# Substitutions in an antibody Fv against an ArsR family regulator

The target is an ArsR family transcriptional regulator from Nocardioidaceae: MAYEALDCIGDPTRREILTLLRGGERSVRELTDELPVSQPAVSQHLKVLRGAGLVSSRTEGTRNLYRVDLDGLAGVRAWVDQFWDDALDSFVRYTEEKS

The starting Fv, numbered sequentially along each chain, is: VH: DVQLQESGPSLVKPSQTLSLTCSVTGDPSHSIHWSWIRKFPGNRLEYMGFVTLLNMKYYNPSLKSRISITRDTSKNQYYLDLNSVTTEDTATYYCANGRNDYWGQGTLVTVSA VL: DIVLTQSPATLSVTPGNSVSLSCRASQSIDDKLHWYQQKSHESPRLLIKYADELSSGIPSRFSGSGSGTDFTLSINSVETEDFGMYFCQQREEKPFTFGGGTKLEIK

Backbone model:
């Protein structure tokens, strides 16, 4: 559901993690390298993001590589898009009232 | 195909603020974080700090009261301000991405009366 | 801060021979050590990441090894383009710190 994902990305660190993952898969150490927080904190954020369906992981050797889960983000996108749909509906109503 | 270029004054007087700009081209992913590193005479490198795409920041504690790193996303530019400089801040200043695999060419800044 | 000590400070080598450069950390940094090359009038160039992973576009004559506190950059059959400065950098904890460098020069 979009609200679960929206609550999750309310945290600035989790938003930065998702932004970094746009550039490709990353391990916990690679994410920590570019964030001002500790590796245990990054690991906990990834657990929350995975639970919300916003990231997935795969094993490569001894490392887990994380990536954005686009299915999880689709609900967030749909929620944002409703604002444009509402604006269009208001404009249509306005033009019909003037006719 | 990311390119970085530093710009700013080459000479700054003691007690003034050193201000540099990093201009970035060729970054279509918009997922790269940007950092500043300086190299002193005698080949000593110092990591100064970074700013992320969503405006999280890290500053080296040795500089924390004097350093500010900011960004202007509309211009794809990143800025370094270092307050109250002394001759000990004379160095070549580099901007680089967060992984440090893309670097600008560097700009020498001399702090002298 | 984690201190990185590079040795030797200068290494003279005849092209075609192999060399090893040392970087020692003041505390364990696991495998979180990068190696950079910097030639005269150029910016640093990332060679090795995470102790032993060759960066994109770097010739295979470069290799890295080590973990914990002792790390080595090896250059097999040095070429004339390899002369310059070499720096190690730890990324275990912020601030990320660099070694003092090793100058590789022609013998």
């Amino acid at each position: 559901m979009a609200y679960e994902a929206l609550d999750c990305i309310g945290d600035p660190t989790r938003r930065e993690i998702l932004t970094l993952l746009r550039g490709g898969e990353r391990s916990v150490r690679e994410l920590t390298d570019e964030l001002p927080v500790s590796q245990p904190a990054v690991s906990q954020h990834l657990k929350v993001l995975r639970g919300a369906g916003l990231v997935s992981s795969r094993t490569e050797g001894t490392r887990n590589l994380y990536r954005v889960d686009l299915d999880g983000l689709a609900g967030v996108r749909a929620w944002v898009d409703q604002f444009w749909d509402d604006a269009l509906d208001s404009f249509v109503r306005y033009t019909e009232e003037k006719s | 195909d990311v390119q970085l270029q530093e710009s700013g004054p080459s000479l700054v007087k003691p007690s003034q603020t050193l201000s540099l700009t990093c201009s970035v081209t060729g970054d279509p992913s918009h997922s790269i974080h940007w950092s500043w590193i300086r190299k002193f005479p005698g080949n000593r490198l110092e990591y100064m700090g970074f700013v992320t795409l969503l405006n999280m920041k890290y500053y080296n504690p040795s500089l924390k009261s004097r350093i500010s790193i900011t960004r202007d996303t509309s211009k794809n530019q990143y800025y370094l301000d270092l307050n109250s400089v002394t001759t000990e801040d004379t160095a070549t200043y580099y901007c680089a991405n967060g992984r440090n695999d893309y670097w600008g060419q560097g700009t020498l800044v001399t702090v002298s009366a | 801060d984690i201190v990185l000590t590079q040795s030797p400070a200068t290494l003279s080598v005849t092209p075609g021979n192999s060399v090893s450069l040392s970087c020692r950390a003041s505390q364990s940094i696991d495998d979180k050590l990068h190696w950079y090359q910097q030639k005269s009038h150029e910016s640093p160039r990332l060679l090795i990441k995470y102790a032993d992973e060759l960066s994109s576009g770097i010739p295979s004559r470069f290799s890295g090894s080590g973990s914990g506190t002792d790390f080595t950059l090896s250059i097999n059959s040095v070429e004339t383009e390899d002369f310059g400065m070499y720096f190690c950098q730890q990324r275990e904890e912020k601030p990320f710190t660099f070694g003092g460098g090793t100058k590789l020069e022609i013998k």

All structures and binding changes described here are computed predictions, not experimental observations.

1. The first mutant changes heavy Arg99 to Tyr in CDR-H3, where the arginine rests against target Glu34, near the like-charged target Arg26. Following this substitution, the complex shows impaired predicted binding. The mutant cannot be placed reliably, so contacts offer no explanation. The starting design remains the current lead.

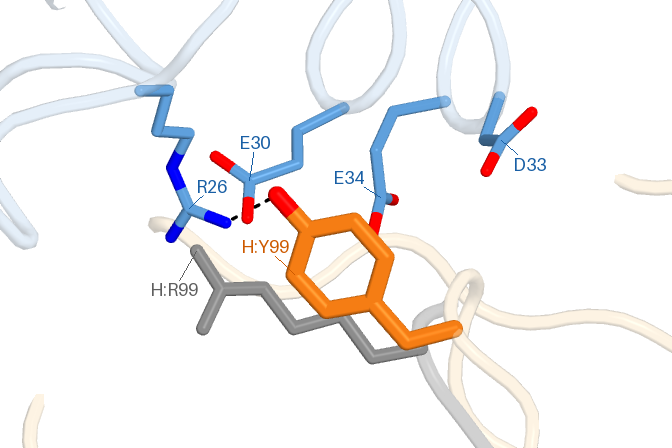
Heavy Arg99 to Tyr, with the old side chain gray, the new one orange, and target Arg26, Glu30, Asp33 and Glu34 blue. In every panel, a dashed line is a polar contact in that particular model; the description keeps to bonds found in a majority of the models.

2. Heavy Leu53 to Thr replaces a CDR-H2 residue that contacts target Thr19. The mutant's predicted affinity seems about the same as that of the current lead, which is retained. Threonine only grazes target Glu16, but heavy Met56 gains contact with target Thr13, possibly compensating.

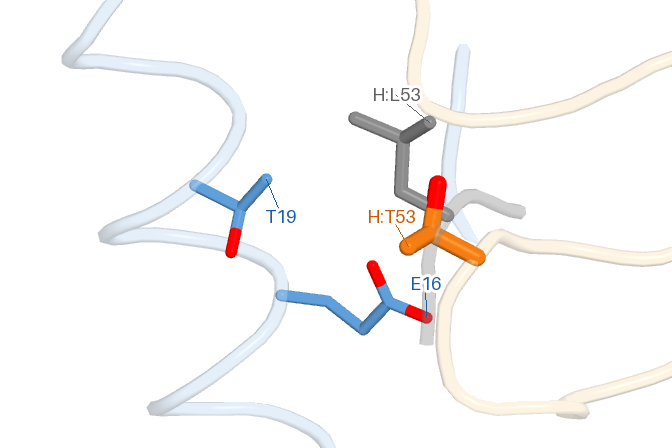
Heavy Leu53 to Thr, with target Glu16 and Thr19.

3. Heavy Arg99 to Gln is paired with light Phe96 to Val in CDR-L3; the old residues touch target Glu34 and Asp33, respectively. Once both are introduced, the modelled interaction weakens, and the pair is dropped. No dependable arrangement emerges, and neither substitution can be blamed alone.

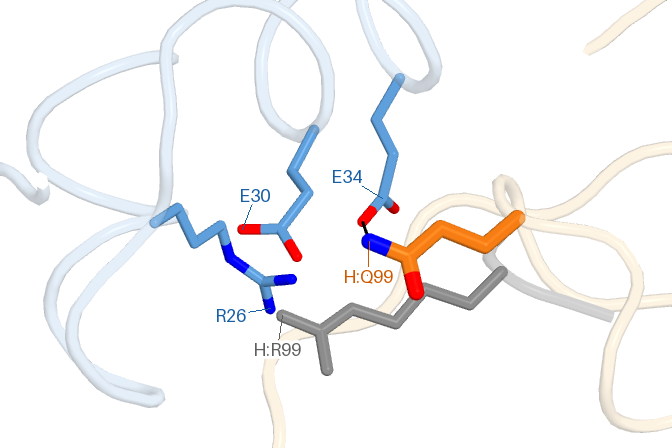
Heavy Arg99 to Gln, with target Arg26, Glu30 and Glu34.

4. Heavy Gly98 to Met adds a side chain where CDR-H3 only brushes target Glu34. Per the model, this probably enhances recognition, and the mutant becomes the current lead. Methionine makes no lasting target contact, but heavy Arg99 now lies against target Arg26, while light Tyr50 leaves target Glu30. The benefit may be indirect, through loop shape.

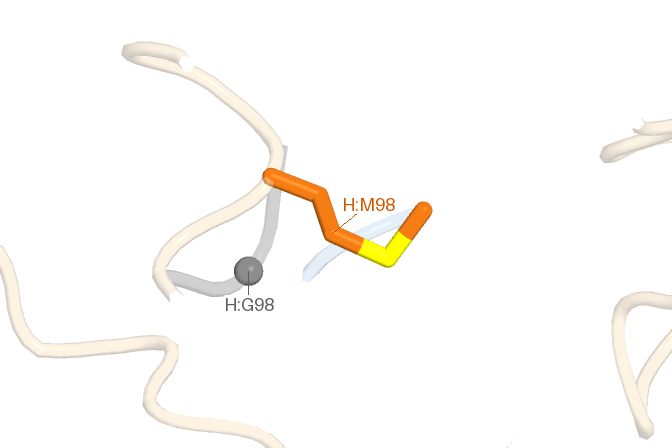
Heavy Gly98 to Met, with the old binder overlaid on the new pose and no target residue near enough to draw.

5. Heavy Arg99 to Gly accompanies light Tyr50 to Val in CDR-L2. The arginine touches target Arg26 and Glu34 and hydrogen-bonds to the target Glu25 backbone; the tyrosine meets target Arg29. Following these substitutions, predicted binding is greatly impaired, and neither is kept. The new geometry is uncertain, though losing two large side chains plausibly removes contact surface.

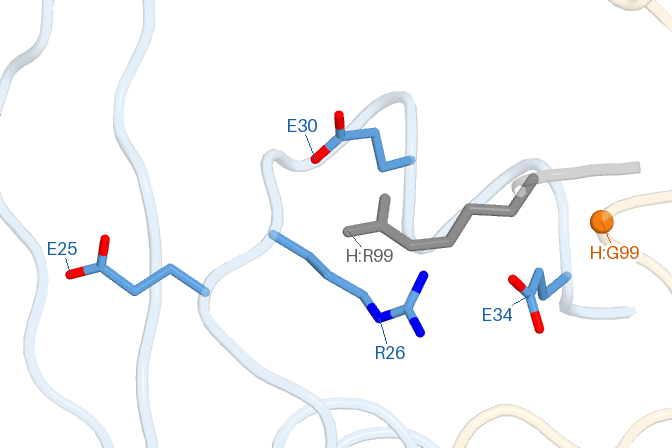
Heavy Arg99 to Gly, with target Glu25, Arg26, Glu30 and Glu34.

6. Heavy Arg99 to Tyr recurs, now beside heavy Met98, where arginine contacts target Glu25, Arg26 and Glu34. The mutant's computed affinity seems far lower than that of the current lead, which stands. Its placement is unresolved; in this setting, a rigid ring may be unable to reproduce arginine's contacts.

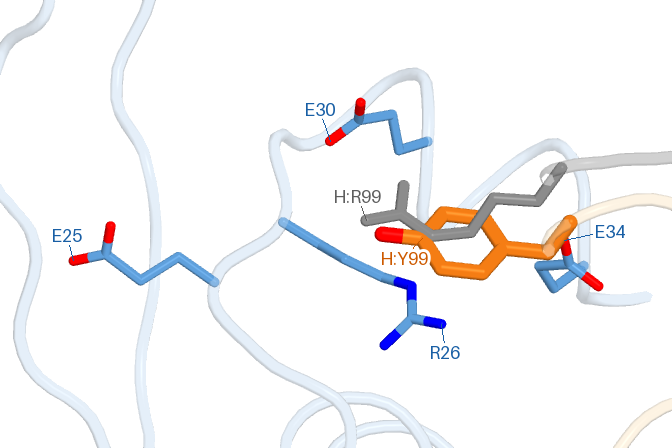
Heavy Arg99 to Tyr, with target Glu25, Arg26, Glu30 and Glu34.

7. Heavy His33 to Thr in CDR-H1 comes with heavy Tyr58 to Val in CDR-H2. The histidine contacts target Glu34, and the tyrosine skims target Pro36. Once both are introduced, the predicted interaction strengthens, making this the current lead. Threonine adds a hydrogen bond to target Glu34, and valine settles against target Pro36. Heavy Ser31, Met56 and Met98 gain contacts, while heavy Phe50 and Arg99 lose some. Smaller side chains may allow a closer fit, although their contributions cannot be separated.

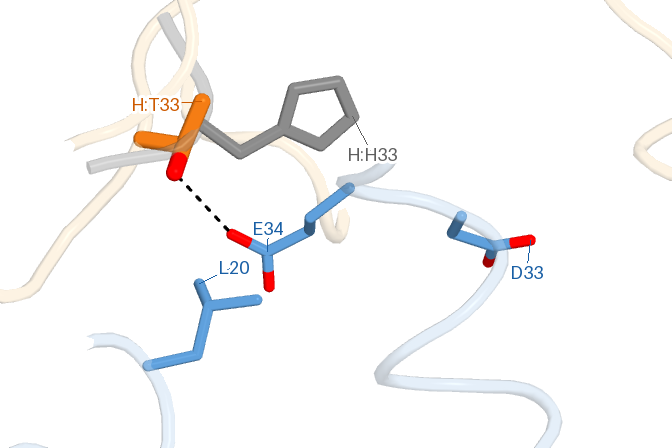
Heavy His33 to Thr, with target Leu20, Asp33 and Glu34.

8. Heavy Thr33 to His and heavy Thr52 to Ile, in CDR-H2, replace residues that hydrogen-bond to target Glu34 and Glu16, respectively. Per the model, the pair probably impairs recognition severely, and it is discarded. No trustworthy structure results, but removing hydroxyls suited to the two carboxylates is a plausible cause.

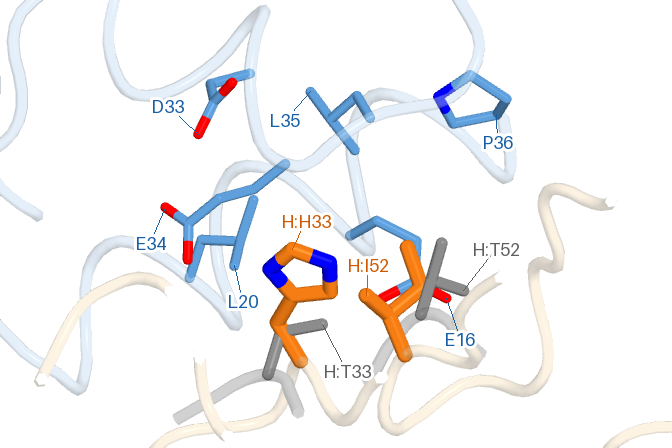
Heavy Thr52 to Ile and Thr33 to His, with target residues including Glu16, Leu20 and Glu34.

9. Heavy Arg99 to Tyr is applied to the current lead, whose arginine merely sits near target Arg26. Following the substitution, predicted binding is essentially unchanged, and arginine stays. Tyrosine lies against target Arg26 and Glu30, while heavy Met98 loses target Glu34. Arginine has fewer contacts to forfeit here, which may explain why a previously harmful substitution is tolerated.

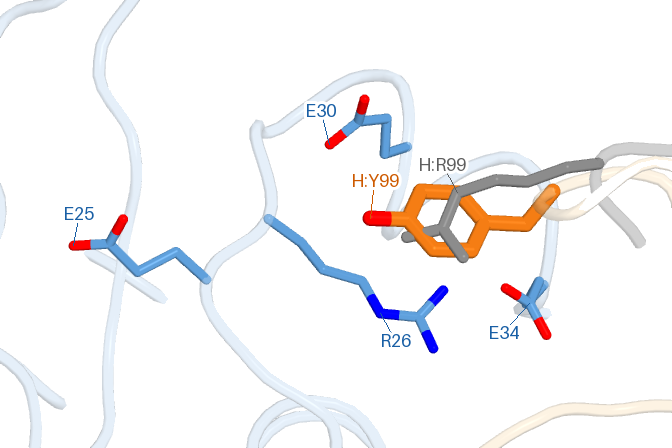
Heavy Arg99 to Tyr, with target Glu25, Arg26, Glu30 and Glu34.

10. Heavy Thr52 to Arg and heavy Asn55 to Lys add positive charge to CDR-H2. The threonine hydrogen-bonds to target Glu16, which the asparagine scarcely reaches. The mutant's modelled affinity seems far lower, so the current lead holds. Arginine forms a salt bridge with target Glu16 and touches target Leu20, while lysine finds no stable partner. Added bulk may outweigh the charge pairing.

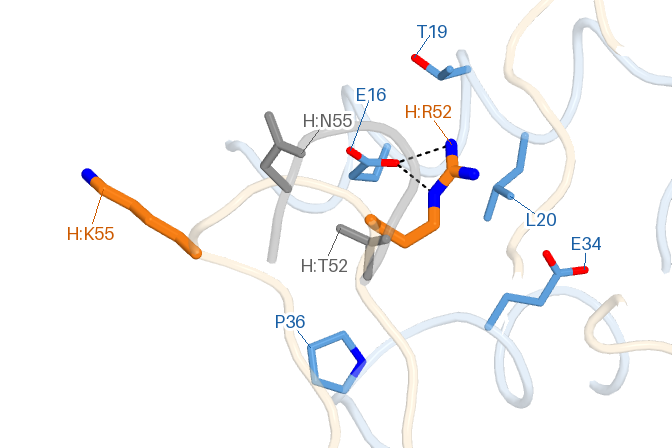
Heavy Thr52 to Arg and Asn55 to Lys, with target residues including Glu16, Thr19 and Leu20.

11. Light Tyr50 to Asp replaces a ring lying against target Arg29. Once it is introduced, the predicted interaction persists nearly unaltered, and it is not carried forward. Aspartate forms a salt bridge with target Arg29. This may add little because light Asp31 and Glu53 already offer that arginine negative charge.

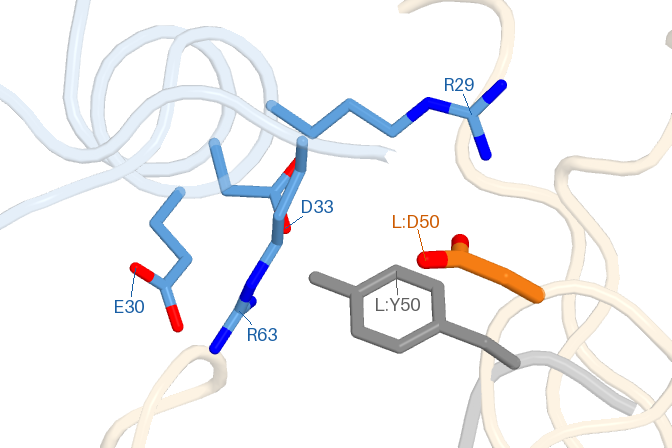
Light Tyr50 to Asp, with target Arg29, Glu30, Asp33 and Arg63.

12. Heavy Thr52 to His exchanges only the residue whose side chain hydrogen-bonds to target Glu16. Per the model, this probably impairs recognition greatly, and threonine is kept. The mutant has no well-defined placement. Together with mutants 8 and 10, this suggests that the site needs a small hydrogen-bonding side chain.

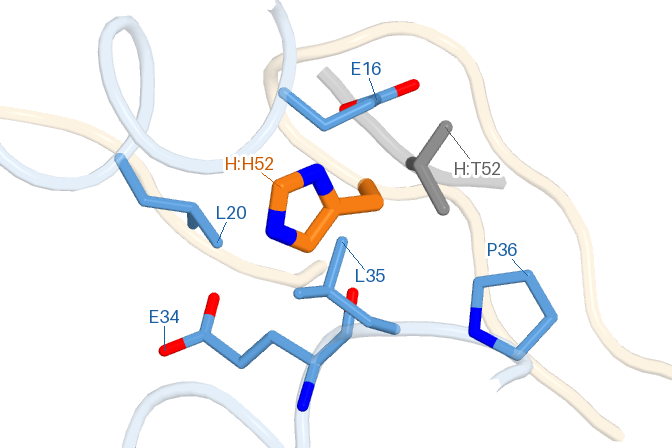
Heavy Thr52 to His, overlaid on the earlier design's pose, with target residues including Glu16, Leu20 and Leu35.

13. Heavy Leu54 to His alters a CDR-H2 residue that lies along target Arg15, Glu16 and Thr19, its backbone bonding to Glu16. Following the substitution, computed binding is sharply impaired, and leucine remains. Histidine adds a hydrogen bond to target Glu16 but loses Thr19, and heavy Ser31 loses its backbone bond to target Arg26. Nonpolar fit along this helix apparently matters more than the added bond.

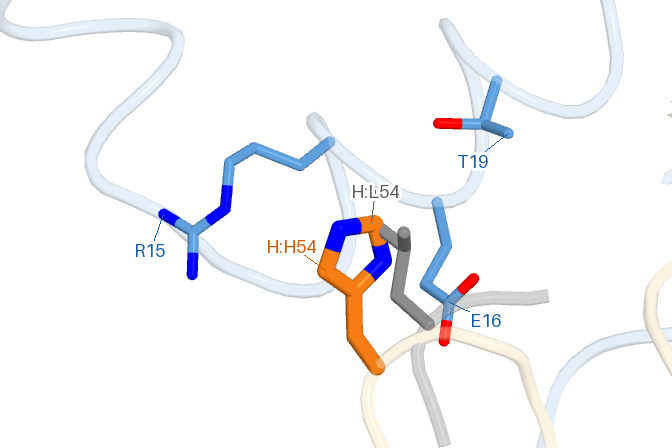
Heavy Leu54 to His, with target Arg15, Glu16 and Thr19.

14. Heavy Phe50 to Tyr adds a hydroxyl to a CDR-H2 ring touching target Glu34. The mutant's predicted affinity seems far lower than the current lead's, and it is set aside. Tyrosine hydrogen-bonds to the backbone of target Glu34 and Leu35, while light Lys94 loses contact with target Asp33. These contacts hardly explain the drop; burying the hydroxyl may be costly.

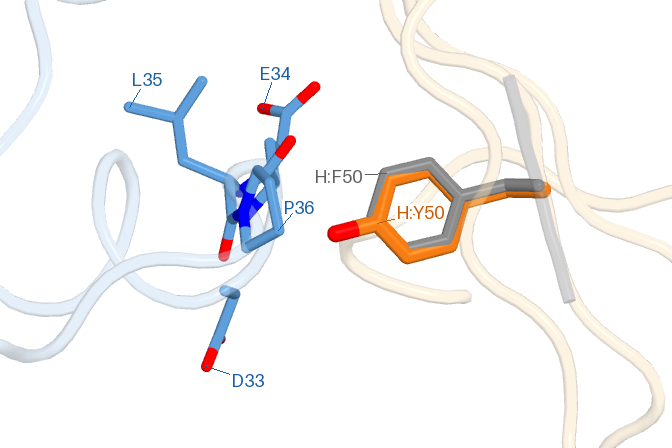
Heavy Phe50 to Tyr, with target Asp33, Glu34, Leu35 and Pro36.

15. Heavy Leu53 to Pro replaces a residue that now touches target Thr19 and Leu20 and makes a backbone hydrogen bond to target Glu16. Once it is introduced, the modelled interaction strengthens greatly, and the mutant becomes the current lead. Proline keeps both contacts but gives up the bond. Heavy Thr33 shifts its hydrogen bond to the backbone of target Glu34, and heavy Phe50 and Arg99 regain target Leu35 and Arg26, respectively. Proline may hold the loop in a shape that suits the helix.

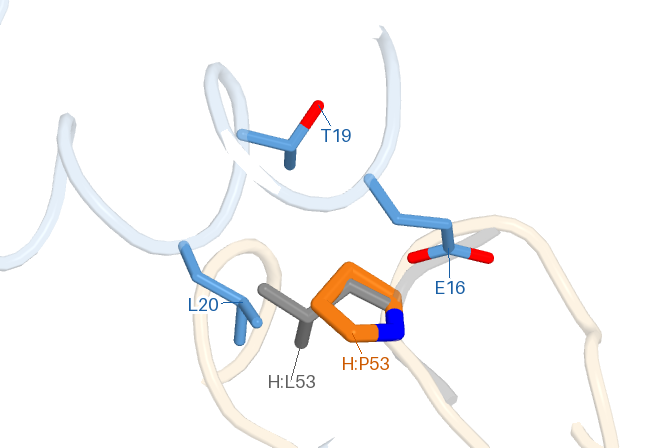
Heavy Leu53 to Pro, with target Glu16, Thr19 and Leu20.

16. Heavy Asn55 to Gly removes a side chain in marginal contact with target Glu16. Per the model, this probably leaves recognition intact, and the current lead is retained. Glycine makes a backbone hydrogen bond to target Glu16, and heavy Thr52 reaches target Leu35. Extra flexibility may offset these gains.

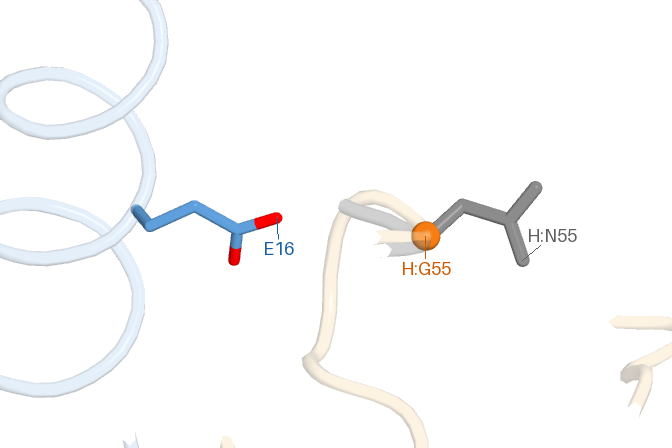
Heavy Asn55 to Gly, with target Glu16.

The best design overall is mutant 15, predicted to bind far better than the starting Fv. It carries heavy His33 to Thr, Leu53 to Pro, Tyr58 to Val and Gly98 to Met.

Its sequence is: VH: DVQLQESGPSLVKPSQTLSLTCSVTGDPSHSITWSWIRKFPGNRLEYMGFVTPLNMKVYNPSLKSRISITRDTSKNQYYLDLNSVTTEDTATYYCANMRNDYWGQGTLVTVSA VL: DIVLTQSPATLSVTPGNSVSLSCRASQSIDDKLHWYQQKSHESPRLLIKYADELSSGIPSRFSGSGSGTDFTLSINSVETEDFGMYFCQQREEKPFTFGGGTKLEIK

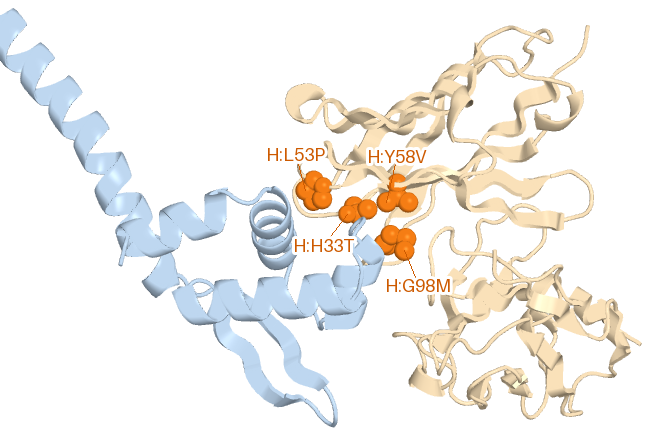
The final complex, with the target pale blue, the binder pale orange and side chains differing from the start as orange spheres.

The predictions favor a binder whose CDR-H2 fits closely against target Arg15, Glu16, Thr19 and Leu20, with a small hydroxyl-bearing residue at heavy 52, proline at heavy 53 and nonpolar leucine at heavy 54. Against target Glu34 to Pro36, they favor phenylalanine at heavy 50 and the compact heavy Thr33 and Val58, introduced together. In CDR-H3, methionine is preferred to glycine at heavy 98, while tolerance for replacing heavy Arg99 depends on its surroundings.

The light chain supplies complementary charges, Asp31 and Glu53 for target Arg29 and Arg91 for target Asp33, although no mutant tests them. The predictions argue against bulk at heavy 52 and against the polar rings tried at heavy 50 and 54, where extra hydrogen bonds accompany much weaker modelled binding.